Interviewer: The target is a DUF4166 domain-containing protein from Pseudomonadota, or possibly one domain of it: MTETAVSTWFGPDFAQLHPLLQDLHRHGGRLHGPVQIRMGRGIGGWIGRRLARKLGVPVDDHRTHTLEVTIHHADGQLHWDRRFDEAHRFPSTFRPSGQWPAGYWIEDTSVVALLLQVDVIDGGWYWRCIGAQRGSLRLPAWLLPRSNAYKRIEQGRYRFSVSFALPVLGVLLAYEGLLDADTTSAHQS

The starting design is a 65-residue minibinder: MTNFERAQLFWKHYKRPQLNKAQQMKENGTDPADVAAAEQFIAEQDAFMQEFIKQFEEEEQAAAQ

Predicted complex (target, then binder):
Amino acid sequence: MTETAVSTWFGPDFAQLHPLLQDLHRHGGRLHGPVQIRMGRGIGGWIGRRLARKLGVPVDDHRTHTLEVTIHHADGQLHWDRRFDEAHRFPSTFRPSGQWPAGYWIEDTSVVALLLQVDVIDGGWYWRCIGAQRGSLRLPAWLLPRSNAYKRIEQGRYRFSVSFALPVLGVLLAYEGLLDADTTSAHQS
Amino acid sequence: MTNFERAQLFWKHYKRPQLNKAQQMKENGTDPADVAAAEQFIAEQDAFMQEFIKQFEEEEQAAAQ
Repeated sequence: MTETAVSTWFGPDFAQLHPLLQDLHRHGGRLHGPVQIRMGRGIGGWIGRRLARKLGVPVDDHRTHTLEVTIHHADGQLHWDRRFDEAHRFPSTFRPSGQWPAGYWIEDTSVVALLLQVDVIDGGWYWRCIGAQRGSLRLPAWLLPRSNAYKRIEQGRYRFSVSFALPVLGVLLAYEGLLDADTTSAHQS
Repeated sequence: MTNFERAQLFWKHYKRPQLNKAQQMKENGTDPADVAAAEQFIAEQDAFMQEFIKQFEEEEQAAAQ
């Protein structure tokens, strides 16, 4: 049985994820398809555009974009390499801490490292930000925009959604898509 | 209300609750180093937003000529 940082971190409860999510997080793979982007209005949009640029997300919300994600597992980490509209790659790396459900994942950004727990609902993976770190110092989640991010399988396809919001201003940036998955196990079986 | 005035108002009302929460961390016995980190993060956001607000003011004054 192939083990990854993800399958090890979940332990037996890895089996609660939809089989396609299990396959992607055990063997890696590729996601590709259309993405819809929505920027906030006014000041929210100004902040949202800056956030989008830091995240490698296109700021043009007047057209549909394409997204490719390459998922691979190395060095005890989950690697999530995103590429919009055949532009350059934008890598994300997640390091595990503890074990599900009380454990979390650590995603380094240019400013802080985000601390992210996972809820499993009907086989889907729902991220929950519980705070951040700056070096060894702990920052509470209320210093950050509220995030809502999840991935789940809908009739064999990969649904994802990400949004960020601030009080009063509402949504700063949201993007979502329904992607096709090419799994490594399909090539092996 | 101009975009400059809206930005000032938003930031004032957003920053105040964060400062209150940082004070609550201190009163609740949170590690002083973590309280200082939160206060520093708020101060950095404030400096960034003040620069943004100034840019709105300059653009709106230039557009009014």

Where does it sit?

Designer: On a largely hydrophobic surface. The binder's first helix meets target P140, W142, L166 and P167, while its second runs from target L137 and R138, past L143, to W46 and R50. Every structure and outcome here is computed, with nothing measured in a lab.

Interviewer: Tell me whether F41I leaves predicted binding better or worse than the parent sequence, meaning the best design so far.

Designer: Far worse. Binder F41, in the second helix, lies against target L139, L143 and L144. With isoleucine, the model cannot place the binder reliably. A shorter, branched side chain probably cannot span those leucines as the ring does.

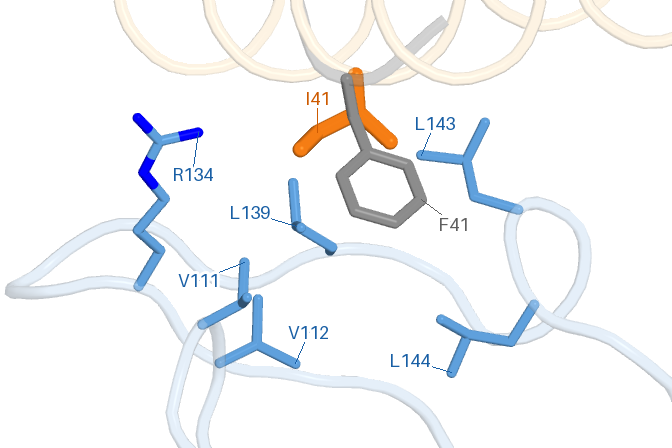
Binder F41I near target L139, L143 and L144, with the old side chain gray, the new one orange and target residues blue. Dashes in these pictures mark polar contacts in a single prediction; some don't hold up in repeat predictions, and the text doesn't count them.

Interviewer: Claim: the D34K candidate and the parent sequence are predicted to bind about equally. True or false?

Designer: False; predicted binding is far worse. Binder D34, in the second helix, touches target R138 and hydrogen-bonds to its backbone. Lysine leaves the binding arrangement uncertain, perhaps because it brings a positive charge beside that arginine.

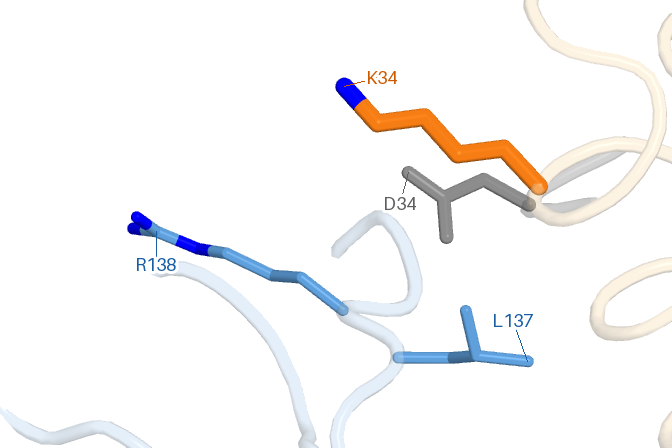
Binder D34K beside target L137 and R138.

Interviewer: In the model, does Q18V+A37F tighten or loosen the complex?

Designer: It loosens it greatly. In the parent sequence, first-helix Q18 contacts target W142 and second-helix A37 contacts target L137. The candidate has no dependable placement. Phenylalanine may crowd the leucine, but either substitution could be responsible.

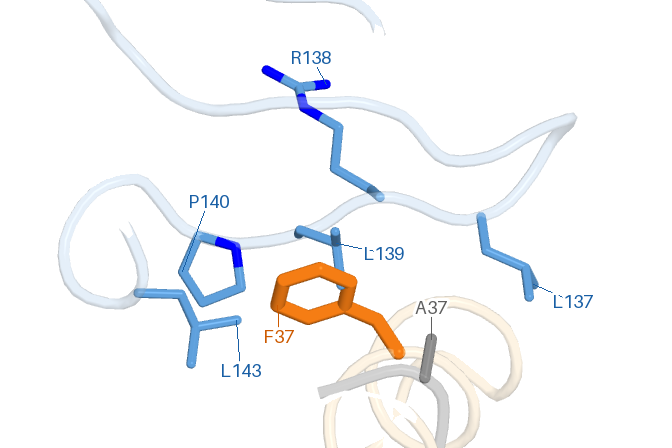
Binder A37F, overlaid on the earlier design's pose, near target L137, L139 and L143.

Interviewer: Relative to the parent sequence, would K21Y be expected to raise or lower binding?

Designer: Lower it sharply, most likely. Binder K21, in the first helix, rests against target W142, and with tyrosine no convincing complex emerges. Lysine's flexible chain may lie along the tryptophan in a way a rigid ring cannot.

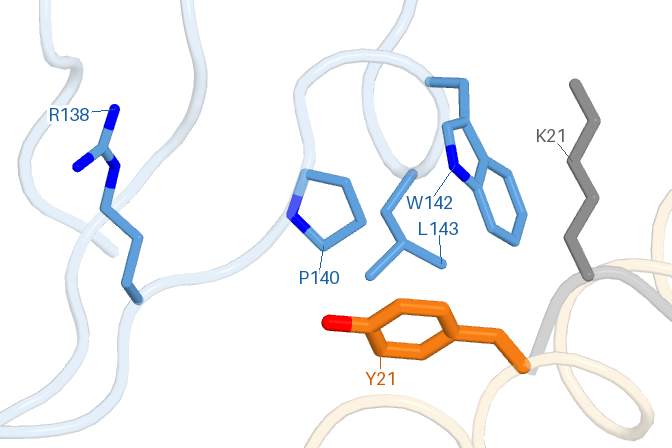
Binder K21Y near target P140 and W142.

Interviewer: Does A33V leave predicted binding better or worse?

Designer: Far worse. Binder A33, in the second helix, only grazes target L137, yet valine leaves the binder's position unresolved. So light a contact hardly explains that, though valine's weaker preference for helices could contribute.

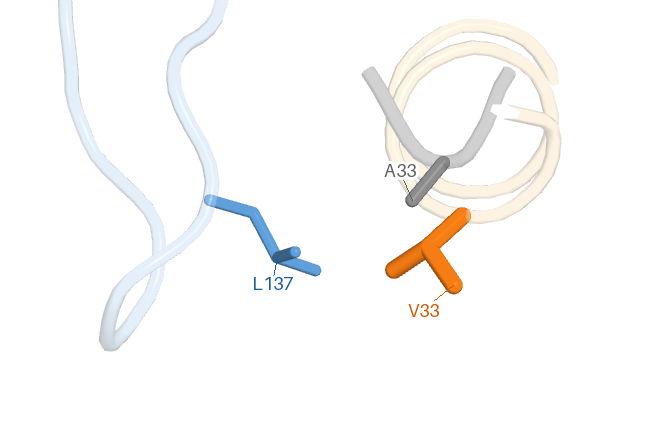
Binder A33V beside target L137.

Interviewer: True or false: Q18W+K21M binds about as well as the parent sequence in the model.

Designer: False; it fares far worse. Binder Q18 and K21 both touch target W142, and replacing them gives no trustworthy arrangement. More hydrophobic side chains need not fit an exposed tryptophan better, although the two effects cannot be separated. The starting design remains the parent sequence.

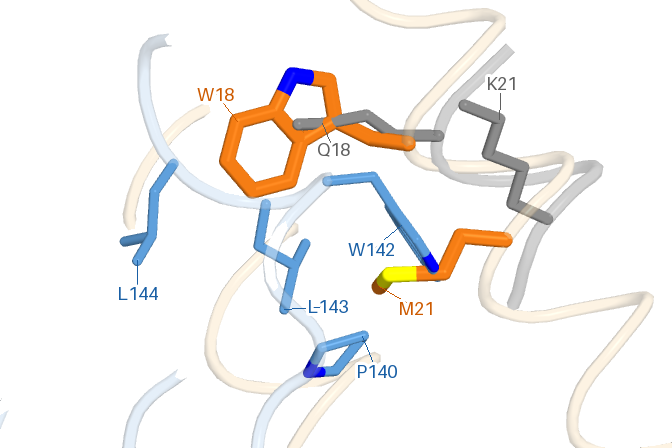
Binder Q18W+K21M, overlaid on the earlier design's pose, near target P140, W142 and L143.

Interviewer: Does D34E tighten or loosen the modelled complex?

Designer: It tightens it, and this candidate becomes the parent sequence. Binder E34 rests on target L137, giving up aspartate's contacts with R138. Elsewhere, binder Q18 gains a hydrogen bond to the backbone of target W142, while binder M25 leaves target P140. Glutamate keeps the charge and adds a methylene, which may let the helices settle more favorably.

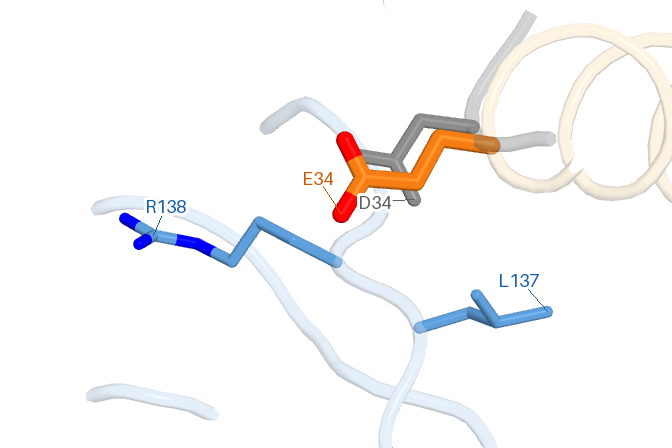
Binder D34E beside target L137 and R138.

Interviewer: Would F41P be expected to raise or lower binding from there?

Designer: Lower it, by a lot. Binder F41 now nestles among target V112, L143 and L144, and the proline candidate cannot be placed with confidence. Proline removes the ring and tends to disrupt helices. Together with isoleucine, it suggests this spot needs a large, flat side chain.

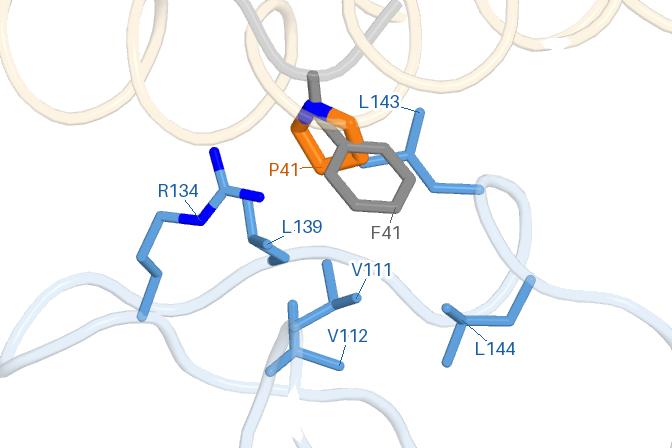
Binder F41P, overlaid on the earlier design's pose, near target V112, L143 and L144.

Interviewer: Tell me whether E34H makes predicted binding better or worse.

Designer: Neither; it looks about equal, so E34 stays. Histidine keeps the contact with target L137, adds one with R138 and hydrogen-bonds to that arginine's backbone. Binder N3, R6 and L9 pick up target I43, L169 and V168 respectively, while binder F52 loses target I47. Added contacts do not necessarily improve a prediction, and position 34 apparently does not require a negative charge.

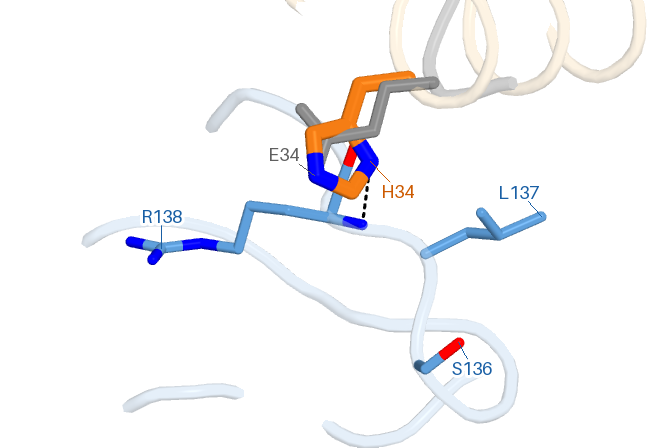
Binder E34H beside target S136, L137 and R138.

Interviewer: Claim: A33F+E59D matches the parent sequence in predicted binding. True or false?

Designer: False; it is far worse. In the parent sequence's second helix, A33 meets target L137 and E59 meets target W46. The candidate finds no reliable position. Given the valine result, bulk at position 33 is a plausible cause, but shortening E59 could also matter.

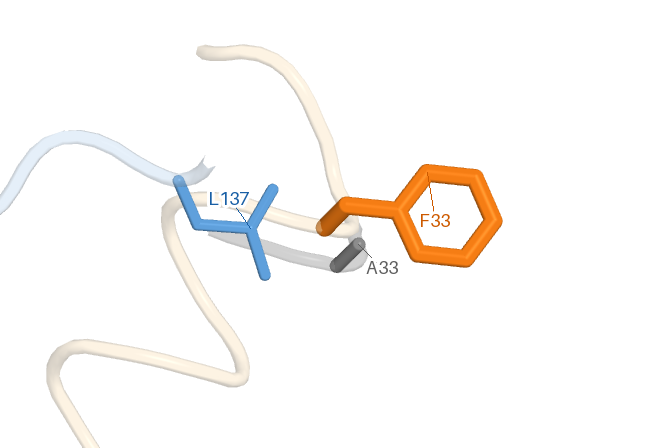
Binder A33F beside target L137.

Interviewer: In the model, does A37I tighten or loosen the complex?

Designer: It loosens it severely. Binder A37 sits against target L137, and isoleucine leaves the whole interface in doubt. The helix probably approaches too closely here for much more than a methyl group, which also fits the earlier candidate containing A37F.

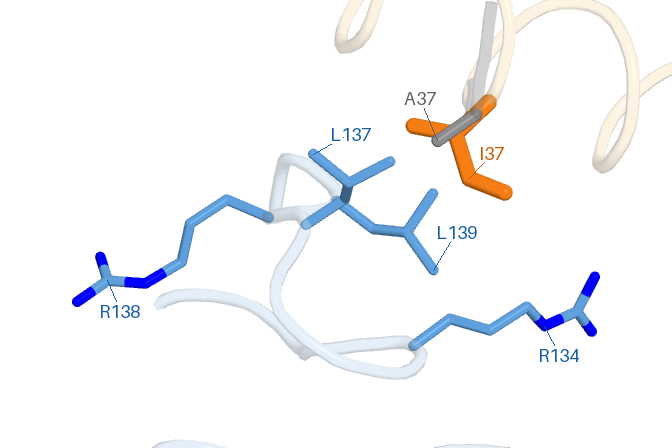
Binder A37I near target R134, L137 and L139.

Interviewer: Relative to the parent sequence, should we expect M49K to raise or lower binding?

Designer: Lower it greatly, most likely. Binder M49, in the second helix, covers target I47, whereas lysine makes no lasting contact with the target. A salt bridge appears between binder E59 and target R49, but does not compensate. A charged tip is presumably a poor replacement for methionine against an oily side chain.

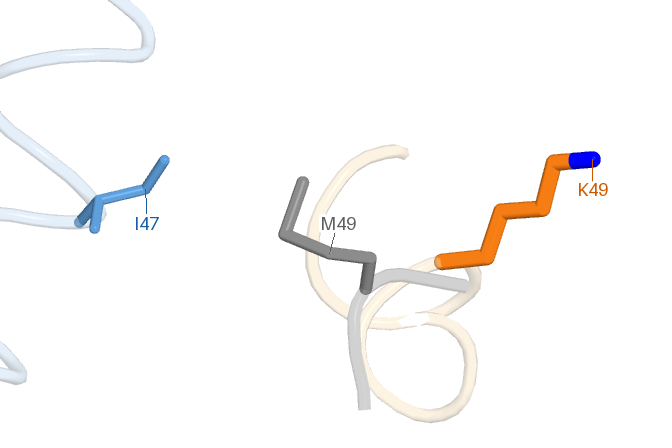
Binder M49K beside target I47.

Interviewer: Is predicted binding better or worse with Y14V?

Designer: Worse. Binder Y14, in the first helix, spans target L166 and P167, while valine reaches only P167. Losing the ring's coverage of the leucine is the likely cost. The parent sequence still carries only D34E.

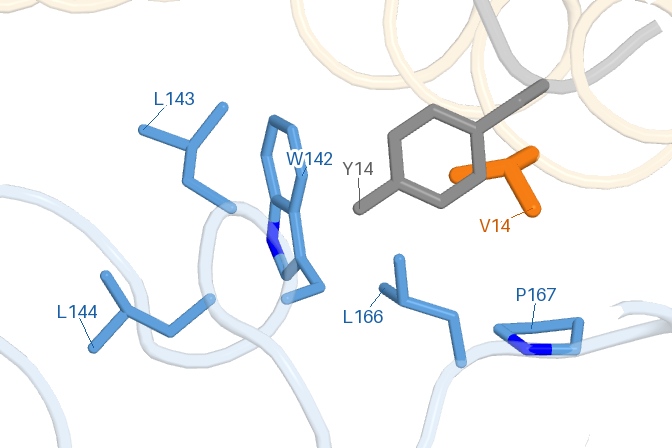
Binder Y14V near target L166 and P167.

Interviewer: True or false: P17I+E60D and the parent sequence are predicted to bind about equally.

Designer: False; the candidate is predicted to bind better, and both substitutions carry forward. Neither first-helix position 17 nor second-helix position 60 consistently touches the target, before or after. Elsewhere, binder M25 regains target P140, binder E34 hydrogen-bonds to the backbone of target R138, and binder Q18 loses its hydrogen bond to target W142. Removing proline might regularize the first helix, but neither substitution appears alone, so neither can take the credit.

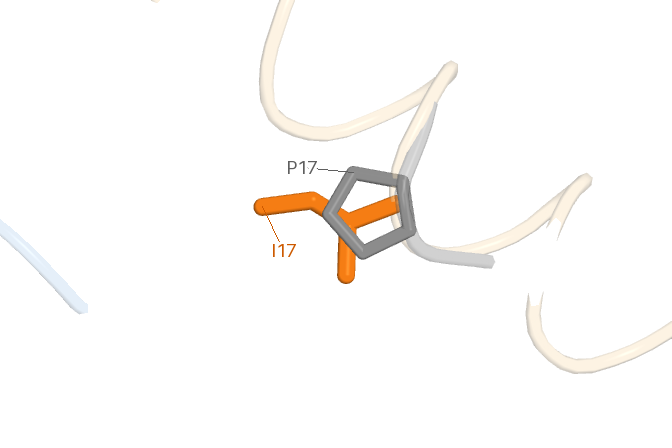
Binder P17I, with no target residue close enough to be drawn.

Interviewer: Does F52M tighten or loosen the computed complex?

Designer: It tightens it, so M52 is kept. Binder F52, in the second helix, contacts target I47 and R50, whereas methionine settles among I43, W46 and I47. Binder F10, F41 and F48 also gain target I43, V111 and W46 respectively, while binder E59 loses W46. A flexible hydrophobic chain may follow this helical surface better than a rigid ring.

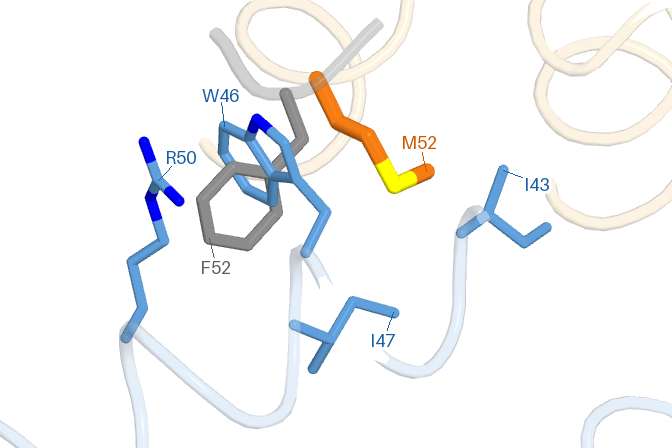
Binder F52M near target I43, W46, I47 and R50.

Interviewer: Which design comes out best overall?

Designer: The one carrying P17I+D34E+F52M+E60D. Its interface is confidently modelled, and it is predicted to bind far better than the start. Its sequence is: MTNFERAQLFWKHYKRIQLNKAQQMKENGTDPAEVAAAEQFIAEQDAFMQEMIKQFEEEDQAAAQ

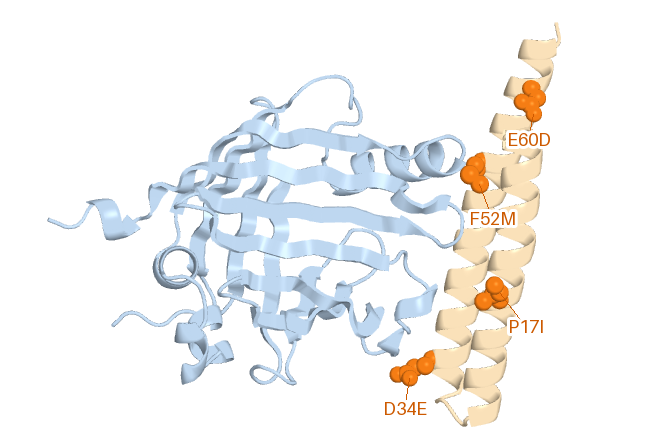
The whole final complex, with the target pale blue, the binder pale orange and the side chains that differ from the start as orange spheres.

Interviewer: What does this target want from a binder?

Designer: The predictions favor hydrophobic side chains matched to each patch. That means rings at binder F41, against target V111, V112, L143 and L144, and at binder Y14, across target L166 and P167. Methionine suits binder positions 49 and 52, by the target helix bearing I47. Beside target L137, they favor alanine at binder positions 33 and 37, and glutamate or histidine at 34. Against target W142, lysine suits binder position 21 far better than tyrosine.

Binder F10, M25, F48 and F56 add further packing. Binder E44 forms a salt bridge with target R134, and binder Q45 and Q55 hydrogen-bond to the target's L143 backbone and to W46 respectively. No candidate probes those positions, so their importance is less certain.

The predictions argue against enlarging the two alanines, shrinking the rings at positions 14 and 41, or placing lysine at 34 or 49.